The target was the L-amino acid N-acyltransferase YncA from Acidaminobacter.

Target sequence: MAKKPVMVRPATKEDVPAIRQIMQEAFSFYAMKVGISSPGSVQALEETCADIEKQLEEKIILVAEVEGVVAGSVRLEVMADGSVYFSRFGVLNVFKGKKIGDRLMAAVDDYMEDNGFDRLILHTAACLLSLIRFYYSKGFVIVSSDAPRGYTRALLCKHYENTQSQYAVGGSW

Starting minibinder sequence: MTLEELVKIYERYADVLEKMPKEEKRKYLVALVAFKLAIEDDDYSDLKMVYDQYREKIEKVLKENQ

Folding the sequences together gives this model.
Amino acid sequence: MAKKPVMVRPATKEDVPAIRQIMQEAFSFYAMKVGISSPGSVQALEETCADIEKQLEEKIILVAEVEGVVAGSVRLEVMADGSVYFSRFGVLNVFKGKKIGDRLMAAVDDYMEDNGFDRLILHTAACLLSLIRFYYSKGFVIVSSDAPRGYTRALLCKHYENTQSQYAVGGSW
Amino acid sequence: MTLEELVKIYERYADVLEKMPKEEKRKYLVALVAFKLAIEDDDYSDLKMVYDQYREKIEKVLKENQ
């Protein structure tokens, strides 16, 4: 009847094996759908537990937990220009359709607003229409594309209204 | 495989895991929670997907704890 709540929290070292499994599942699907067959072309698939542990020290990593199980994760990195880079967003296959991604995105929005950041950016394969549609539903728009790895990827951006951030009329390009 | 067979597999799996030490049980909780949610949603295709994805782990646990 009532579903158990999904809780989003910062990752700990104990989450690293679960995060690695999420990367393997989500990014194997991504590689397959995009048509990437070369080893090493998707860095998320090459991560070890030690690599992920190191990233806990360098990035904000969020996990979504349901009934004591880590079902999804995402990573945020504050860039030198003050934008935040969103990456490694994934949900275990068996938890897709359970709003896990929605809950992770809501926590990311809270992080952006609570810390006064005004720009969240990501790259993803342009051919993955369902994922692009998901990001658009969350307020992202495509701002450019490139193909450094032999497939078109989109750069998406979401803006947050921040009372400390003011537009300079005629000053920004 | 039928819905009734999958539900029985879930029930046996849950029973076995309940008796495991907490440290050992942790390795198997993903499939257990995913089964539970699929049953609660009355979603046969999800239930079958969970079993298909975790078949080797589930069957190993059930075989070793008959």
């Amino acid at each position: 009847m009532a579903k158990k709540p999904v809780m989003v929290r910062p990752a700990t070292k104990e989450d690293v094996p679960a995060i690695r499994q999420i990367m393997q599942e989500a990014f194997s699907f991504y590689a397959m759908k995009v048509g990437i067959s070369s080893p090493g072309s998707v860095q998320a698939l090459e991560e070890t537990c030690a690599d992920i542990e190191k990233q806990l020290e360098e990035k904000i990593i969020l996990v979504a937990e349901v009934e004591g199980v880590v079902a999804g994760s995402v990573r945020l990195e504050v860039m030198a220009d003050g934008s935040v880079y969103f990456s490694r967003f994934g949900v275990l296959n068996v938890f897709k359709g359970k709003k896990i991604g929605d809950r992770l995105m809501a926590a990311v929005d809270d992080y952006m607003e609570d810390n006064g950041f005004d720009r969240l950016i990501l790259h993803t394969a342009a051919c993955l229409l369902s994922l692009i549609r998901f990001y658009y539903s969350k307020g992202f728009v495509i701002v450019s594309s490139d193909a450094p790895r032999g497939y078109t990827r989109a750069l998406l951006c979401k803006h947050y209204e921040n009372t400390q951030s003011q537009y300079a009329v005629g000053g920004s390009w | 495989m039928t819905l009734e067979e999958l539900v029985k597999i879930y029930e046996r799996y849950a029973d076995v895991l309940e008796k495991m030490p907490k440290e050992e049980k942790r390795k198997y909780l993903v499939a257990l929670v995913a089964f539970k949610l699929a049953i609660e949603d009355d979603d046969y295709s999800d239930l079958k997907m969970v079993y298909d994805q975790y078949r080797e782990k589930i069957e190993k646990v059930l075989k070793e704890n008959q």

Every structure and outcome below came from computing and comparing predicted complexes, and none was measured.

With V33P, L37R and D46N, binding was expected to fall far below that of the starting design, which served as the baseline. The mutant could not be placed reliably on the target. Binder V33 had packed against target E67, V69 and F95, binder L37 against target F95, and binder D46 had paired with target K98. Proline may have disturbed the binder's second helix, while the other changes made the binder more positive near target lysines.

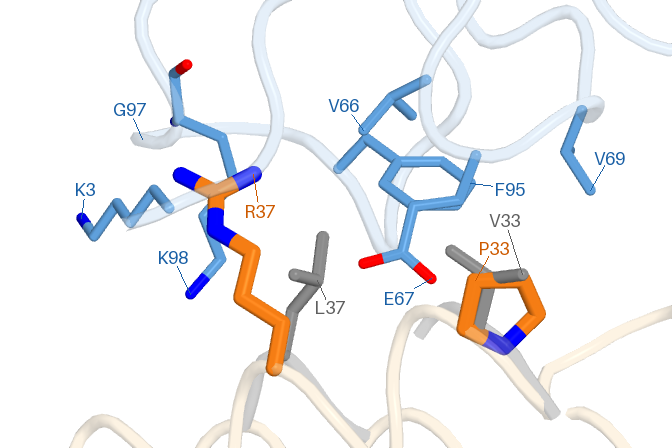
V33P and L37R overlaid on the baseline pose near target E67, V69 and F95, with old side chains gray, new ones orange and target residues blue. Only one of the repeated predictions is pictured each time, with dashes for its possible hydrogen bonds; the description keeps to bonds found in a majority of the models.

When L29A, D41N and Y54W were introduced, the predicted verdict was severe impairment, and no credible complex emerged. Binder L29 had only grazed target V69, but binder D41 had formed salt bridges with target K3 and K98, and binder Y54 had rested on target V94. Either the lost charge or the larger ring could have been responsible.

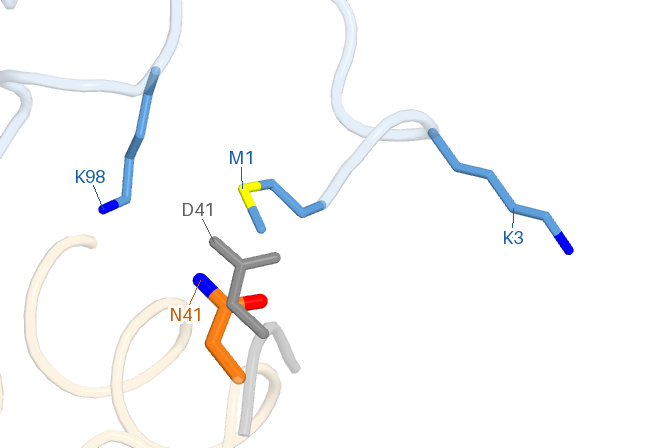
D41N beside target M1, K3 and K98.

Against the target, V30T, L37Y and K48L made for a better predicted binder, and this mutant became the baseline. Whereas binder L37 had packed only on target F95, Y37 also reached target K4, V66 and E67 and hydrogen-bonded to E67. Binder T30 kept target V69 but lost L92, and binder position 48 made no lasting contact before or after. Elsewhere, binder L29 settled onto target G68 and V69, and binder E40 no longer lay near the like charge of target E67. Tyrosine, a broad ring with a polar tip, plausibly suited this mixed surface, although its effect was not isolated.

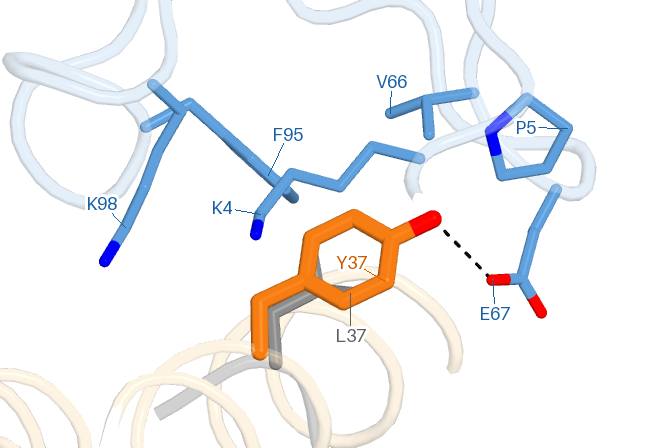
L37Y among target K4, V66, E67 and F95.

Carrying P21S, Y37L and D46M, the binder was predicted to be much weaker than the baseline, and its placement was uncertain. The changes removed the tyrosine's ring and hydroxyl, along with the binder aspartate that paired with target K98. Binder P21 lay in a loop without steady target contact, so the contacts said nothing about its role.

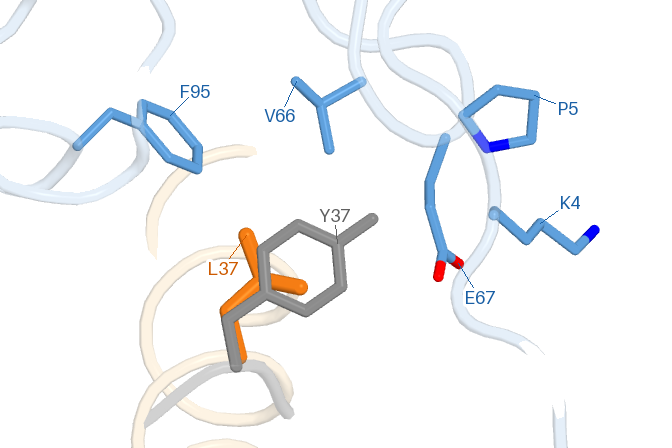
Y37L beside target K4, V66, E67 and F95.

Per the model, A34M and E40D probably lowered affinity sharply, leaving no well-defined complex. Binder A34 had sat against target V94 and F95, where methionine may have lacked room. Binder E40 had merely brushed target K3, which gave little reason to expect a large penalty from shortening it.

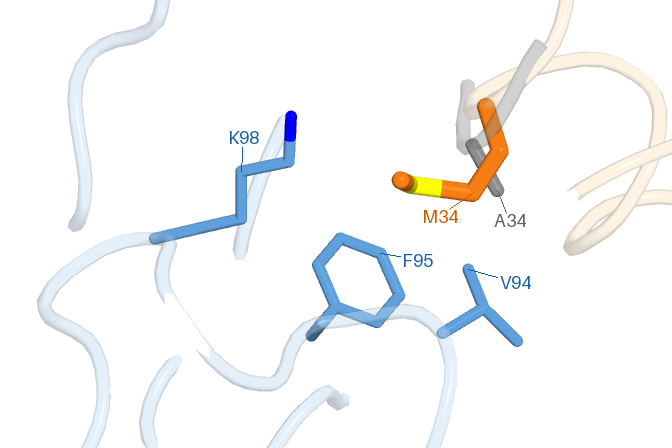
A34M next to target V94, F95 and K98.

Carrying L29H, A34V and D41E, the binder formed a modelled interaction far weaker than the baseline's, and it shifted on the target. Binder H29 traded packing on target G68 and V69 for a hydrogen bond to the target E67 backbone. Binder V34 lost target F95, and binder E41 lacked the aspartate's salt bridges to target K4 and K98. Binder D46 also parted from target K98, as did binder M49 and V50 from target V94. Even modest extra bulk may have displaced the helices.

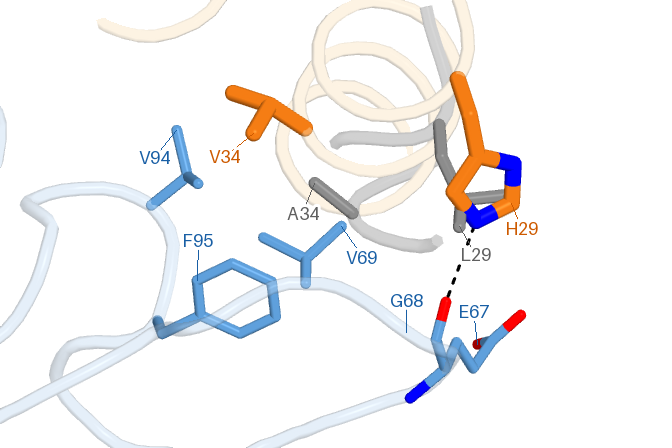
L29H and A34V with target E67, G68, V69, V94 and F95.

Once K36E and Q53E were made, binding was expected to decrease greatly relative to the baseline. Binder K36 had formed a salt bridge with target E67, and binder Q53 a hydrogen bond with target E25. Both pairings now set acid against acid, and binder Y37 lost its hydrogen bond to target E67. Repulsion probably outweighed the gains, which included contacts of binder E53 with target N93 and V94.

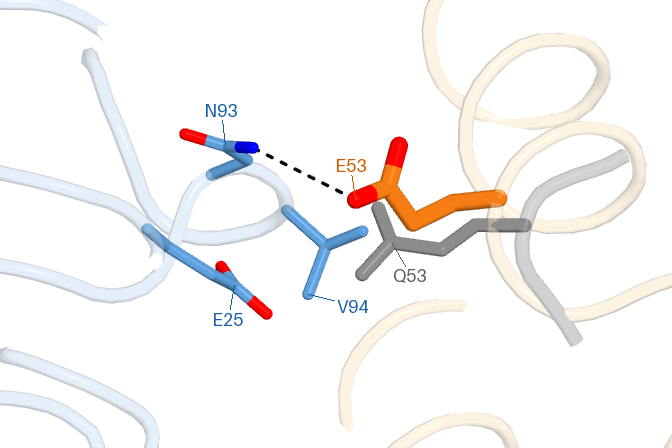
Q53E near target E25, N93 and V94.

With Y37F, D41M and M49H introduced, the computed verdict was a large loss of binding, without a dependable pose. Phenylalanine lacked the hydroxyl that had bonded to target E67, methionine could not form salt bridges with target K4 and K98, and histidine put a polar ring where binder M49 had met target V94. Any of these could have contributed.

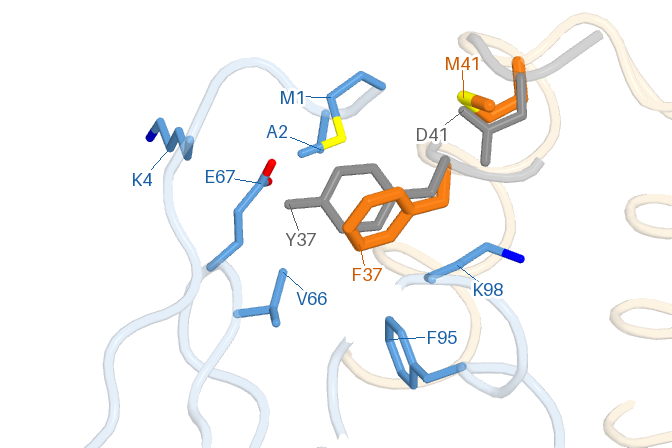
Y37F and D41M with target K4, E67, F95 and K98.

Against the target, A34K and Y54E made for a much poorer predicted binder, for which no convincing arrangement was found. Binder A34 and Y54 had both packed on target V94, and A34 on target F95 as well. Burying charges against these nonpolar side chains was presumably costly.

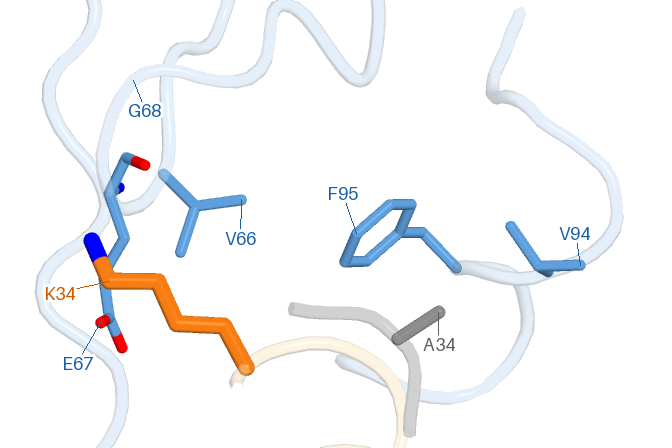
A34K overlaid on the baseline pose near target V94 and F95.

Carrying D46M and M49L, the binder was predicted to be stronger than the baseline, and both changes were kept. Binder M46 gave up the aspartate's salt bridge to target K98 and packed on target V94, while binder L49 retained target V94 and added N93. New salt bridges joined binder D43 to target K98 and binder E40 to target K4. The mutant thus appeared to extend its nonpolar cover while keeping the lysines paired. D46M had earlier fared badly alongside P21S and Y37L, which suggested that the accompanying changes mattered.

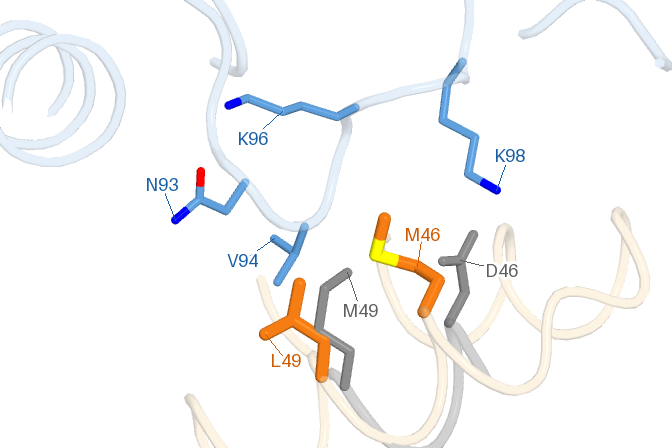
D46M and M49L beside target N93, V94 and K98.

According to the model, L29Y and E40Q greatly reduced affinity relative to this new baseline. Binder Y29 kept target V69 and hydrogen-bonded to the target E67 backbone, but lost target G68. Neutral binder Q40 gave up the salt bridge to target K4. Binder D41, D43 and Y37 also lost their links to target K4, K98 and F95, respectively, apparently more than the new hydrogen bond could repay.

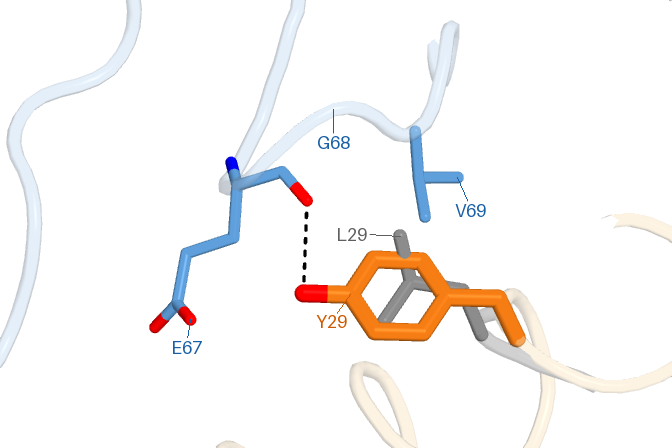
L29Y next to target E67, G68 and V69.

With K36V, L49I and Q53E, the binder formed a far weaker computed interaction than the baseline and had no settled position. Valine removed the salt bridge to target E67, and glutamate again risked repelling target E25. Isoleucine, which branches nearer the backbone than leucine, may also have fitted less well against target N93 and V94.

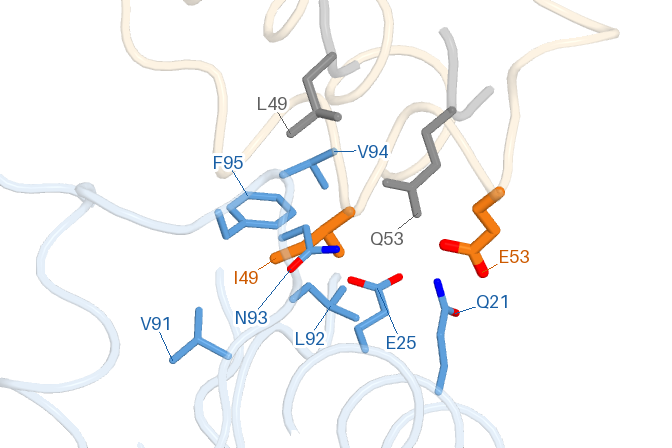
L49I and Q53E overlaid on the baseline pose near target E25, N93 and V94.

Once A38F and M46S were in place, binding was expected to drop steeply, and the binding mode was unresolved. Binder A38 had only skimmed target K98, so there may have been little space for an aromatic ring. Serine was probably too short and polar to replace binder M46 against target V94.

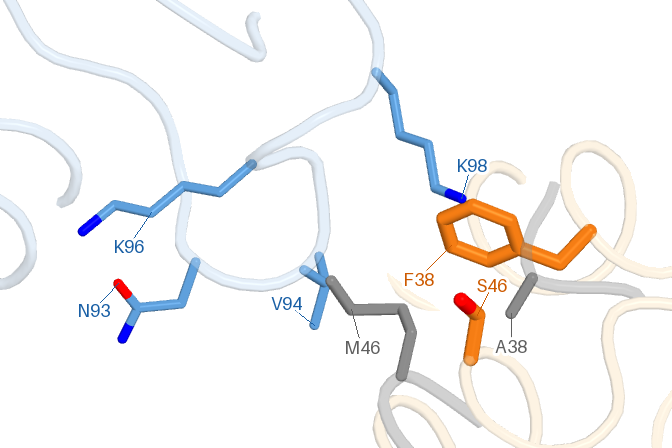
A38F and M46S with target N93, V94, K96 and K98.

When L29Q and Y54K were introduced, the prediction was heavily impaired binding. Binder Q29 held target V69 but not G68, and binder K54 lost the tyrosine's packing on target V94 without finding another partner. Binder Y37 left target E67 for target K3 and the K4 backbone, while binder K36 gained packing on target E67. Polar replacements seemed to have loosened the hold on both nonpolar patches.

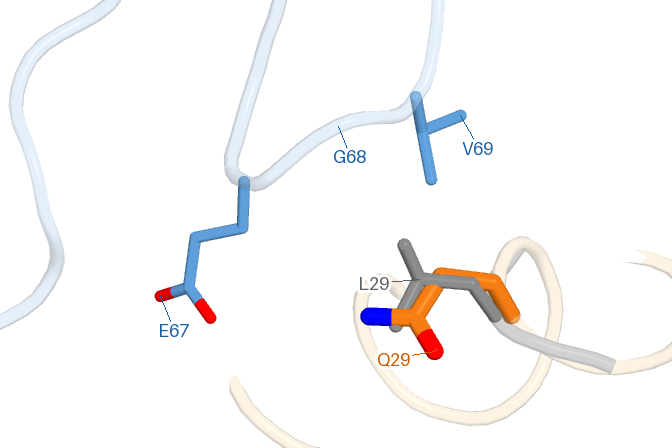
L29Q beside target E67, G68 and V69.

Against the target, Y37L and S45G made for a worse predicted binder, though the decline was less severe. Binder L37 packed on target F95 and K98 but lost the tyrosine's contacts with target K4, V66 and E67. The salt bridges from binder E40 and D41 to target K4, and from binder D43 to target K98, also disappeared. Binder position 45 made no steady contact, which pointed to the lost tyrosine, although glycine could also have destabilized the third helix.

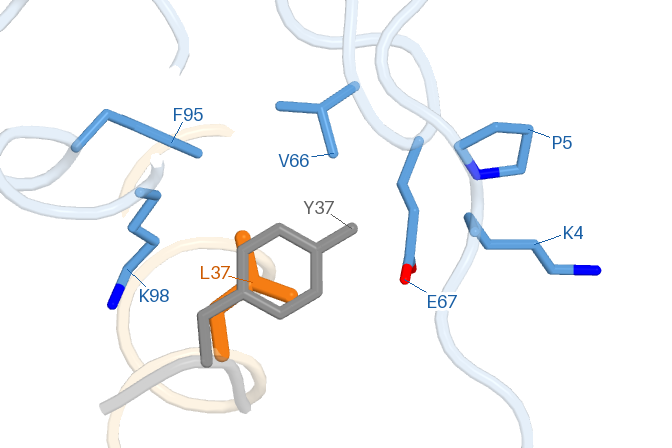
Y37L among target K4, V66, E67, F95 and K98.

Carrying A38G and L49V, the binder was modelled as much weaker than the baseline, with no trustworthy pose. Valine may have been too short to reach target N93 and V94 as binder L49 had. Glycine removed little direct contact but could have loosened the second helix.

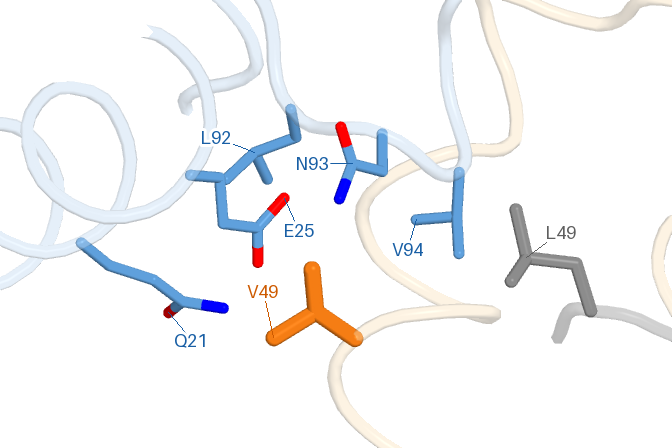
L49V overlaid on the baseline pose near target N93 and V94.

Per the model, L29F and V33F probably cut affinity drastically, and no reliable complex was obtained. Binder L29 had lain against target G68 and V69, and binder V33 against target E67, V69 and F95. Both positions stayed hydrophobic, so the size and shape of the rings were the likelier difficulty.

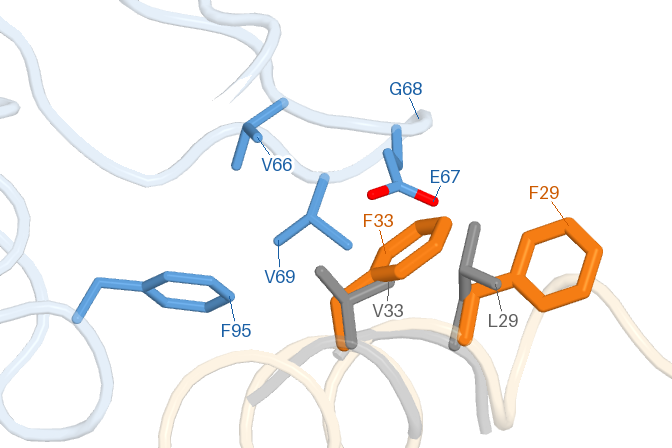
V33F and L29F overlaid on the baseline pose near target E67, G68, V69 and F95.

The best design overall carried V30T, L37Y, D46M, K48L and M49L. It was predicted to bind far better than the starting design, and its interface was modelled with confidence.

Final sequence: MTLEELVKIYERYADVLEKMPKEEKRKYLTALVAFKYAIEDDDYSMLLLVYDQYREKIEKVLKENQ

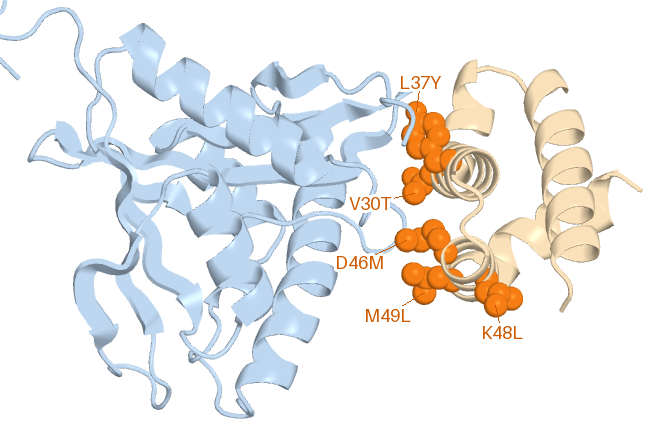
The whole final complex, with the target pale blue, the binder pale orange and side chains that differ from the start as orange spheres.

Because changes were always made in groups, the preferences at single positions remained inferences. The predictions favored a close-fitting, largely nonpolar core. On the binder's second helix, L29, T30, V33 and a small A34 covered target V69, V94 and F95. On its third helix, M46, L49, V50 and Y54 surrounded target V94. Tyrosine was favored at binder position 37, where it could both pack on target V66 and F95 and hydrogen-bond to target E67. Around this core, the predictions favored complementary polar groups: binder K36 opposite target E67, neutral binder Q53 opposite target E25, and acidic binder E40, D41 and D43 facing target K4 and K98.

The disfavored mutants suggested what to avoid in the binder: acids at 36 or 53, anything larger than alanine at 34, charge at 54, short polar residues at 46, and proline or glycine within the contacting helices. Mutants that replaced binder L29 or A38, or neutralized or resized the acids at 40 and 41, also fared poorly. So did those with isoleucine or valine at 49, suggesting that the predictions favored a particular side-chain shape as well as suitable chemistry.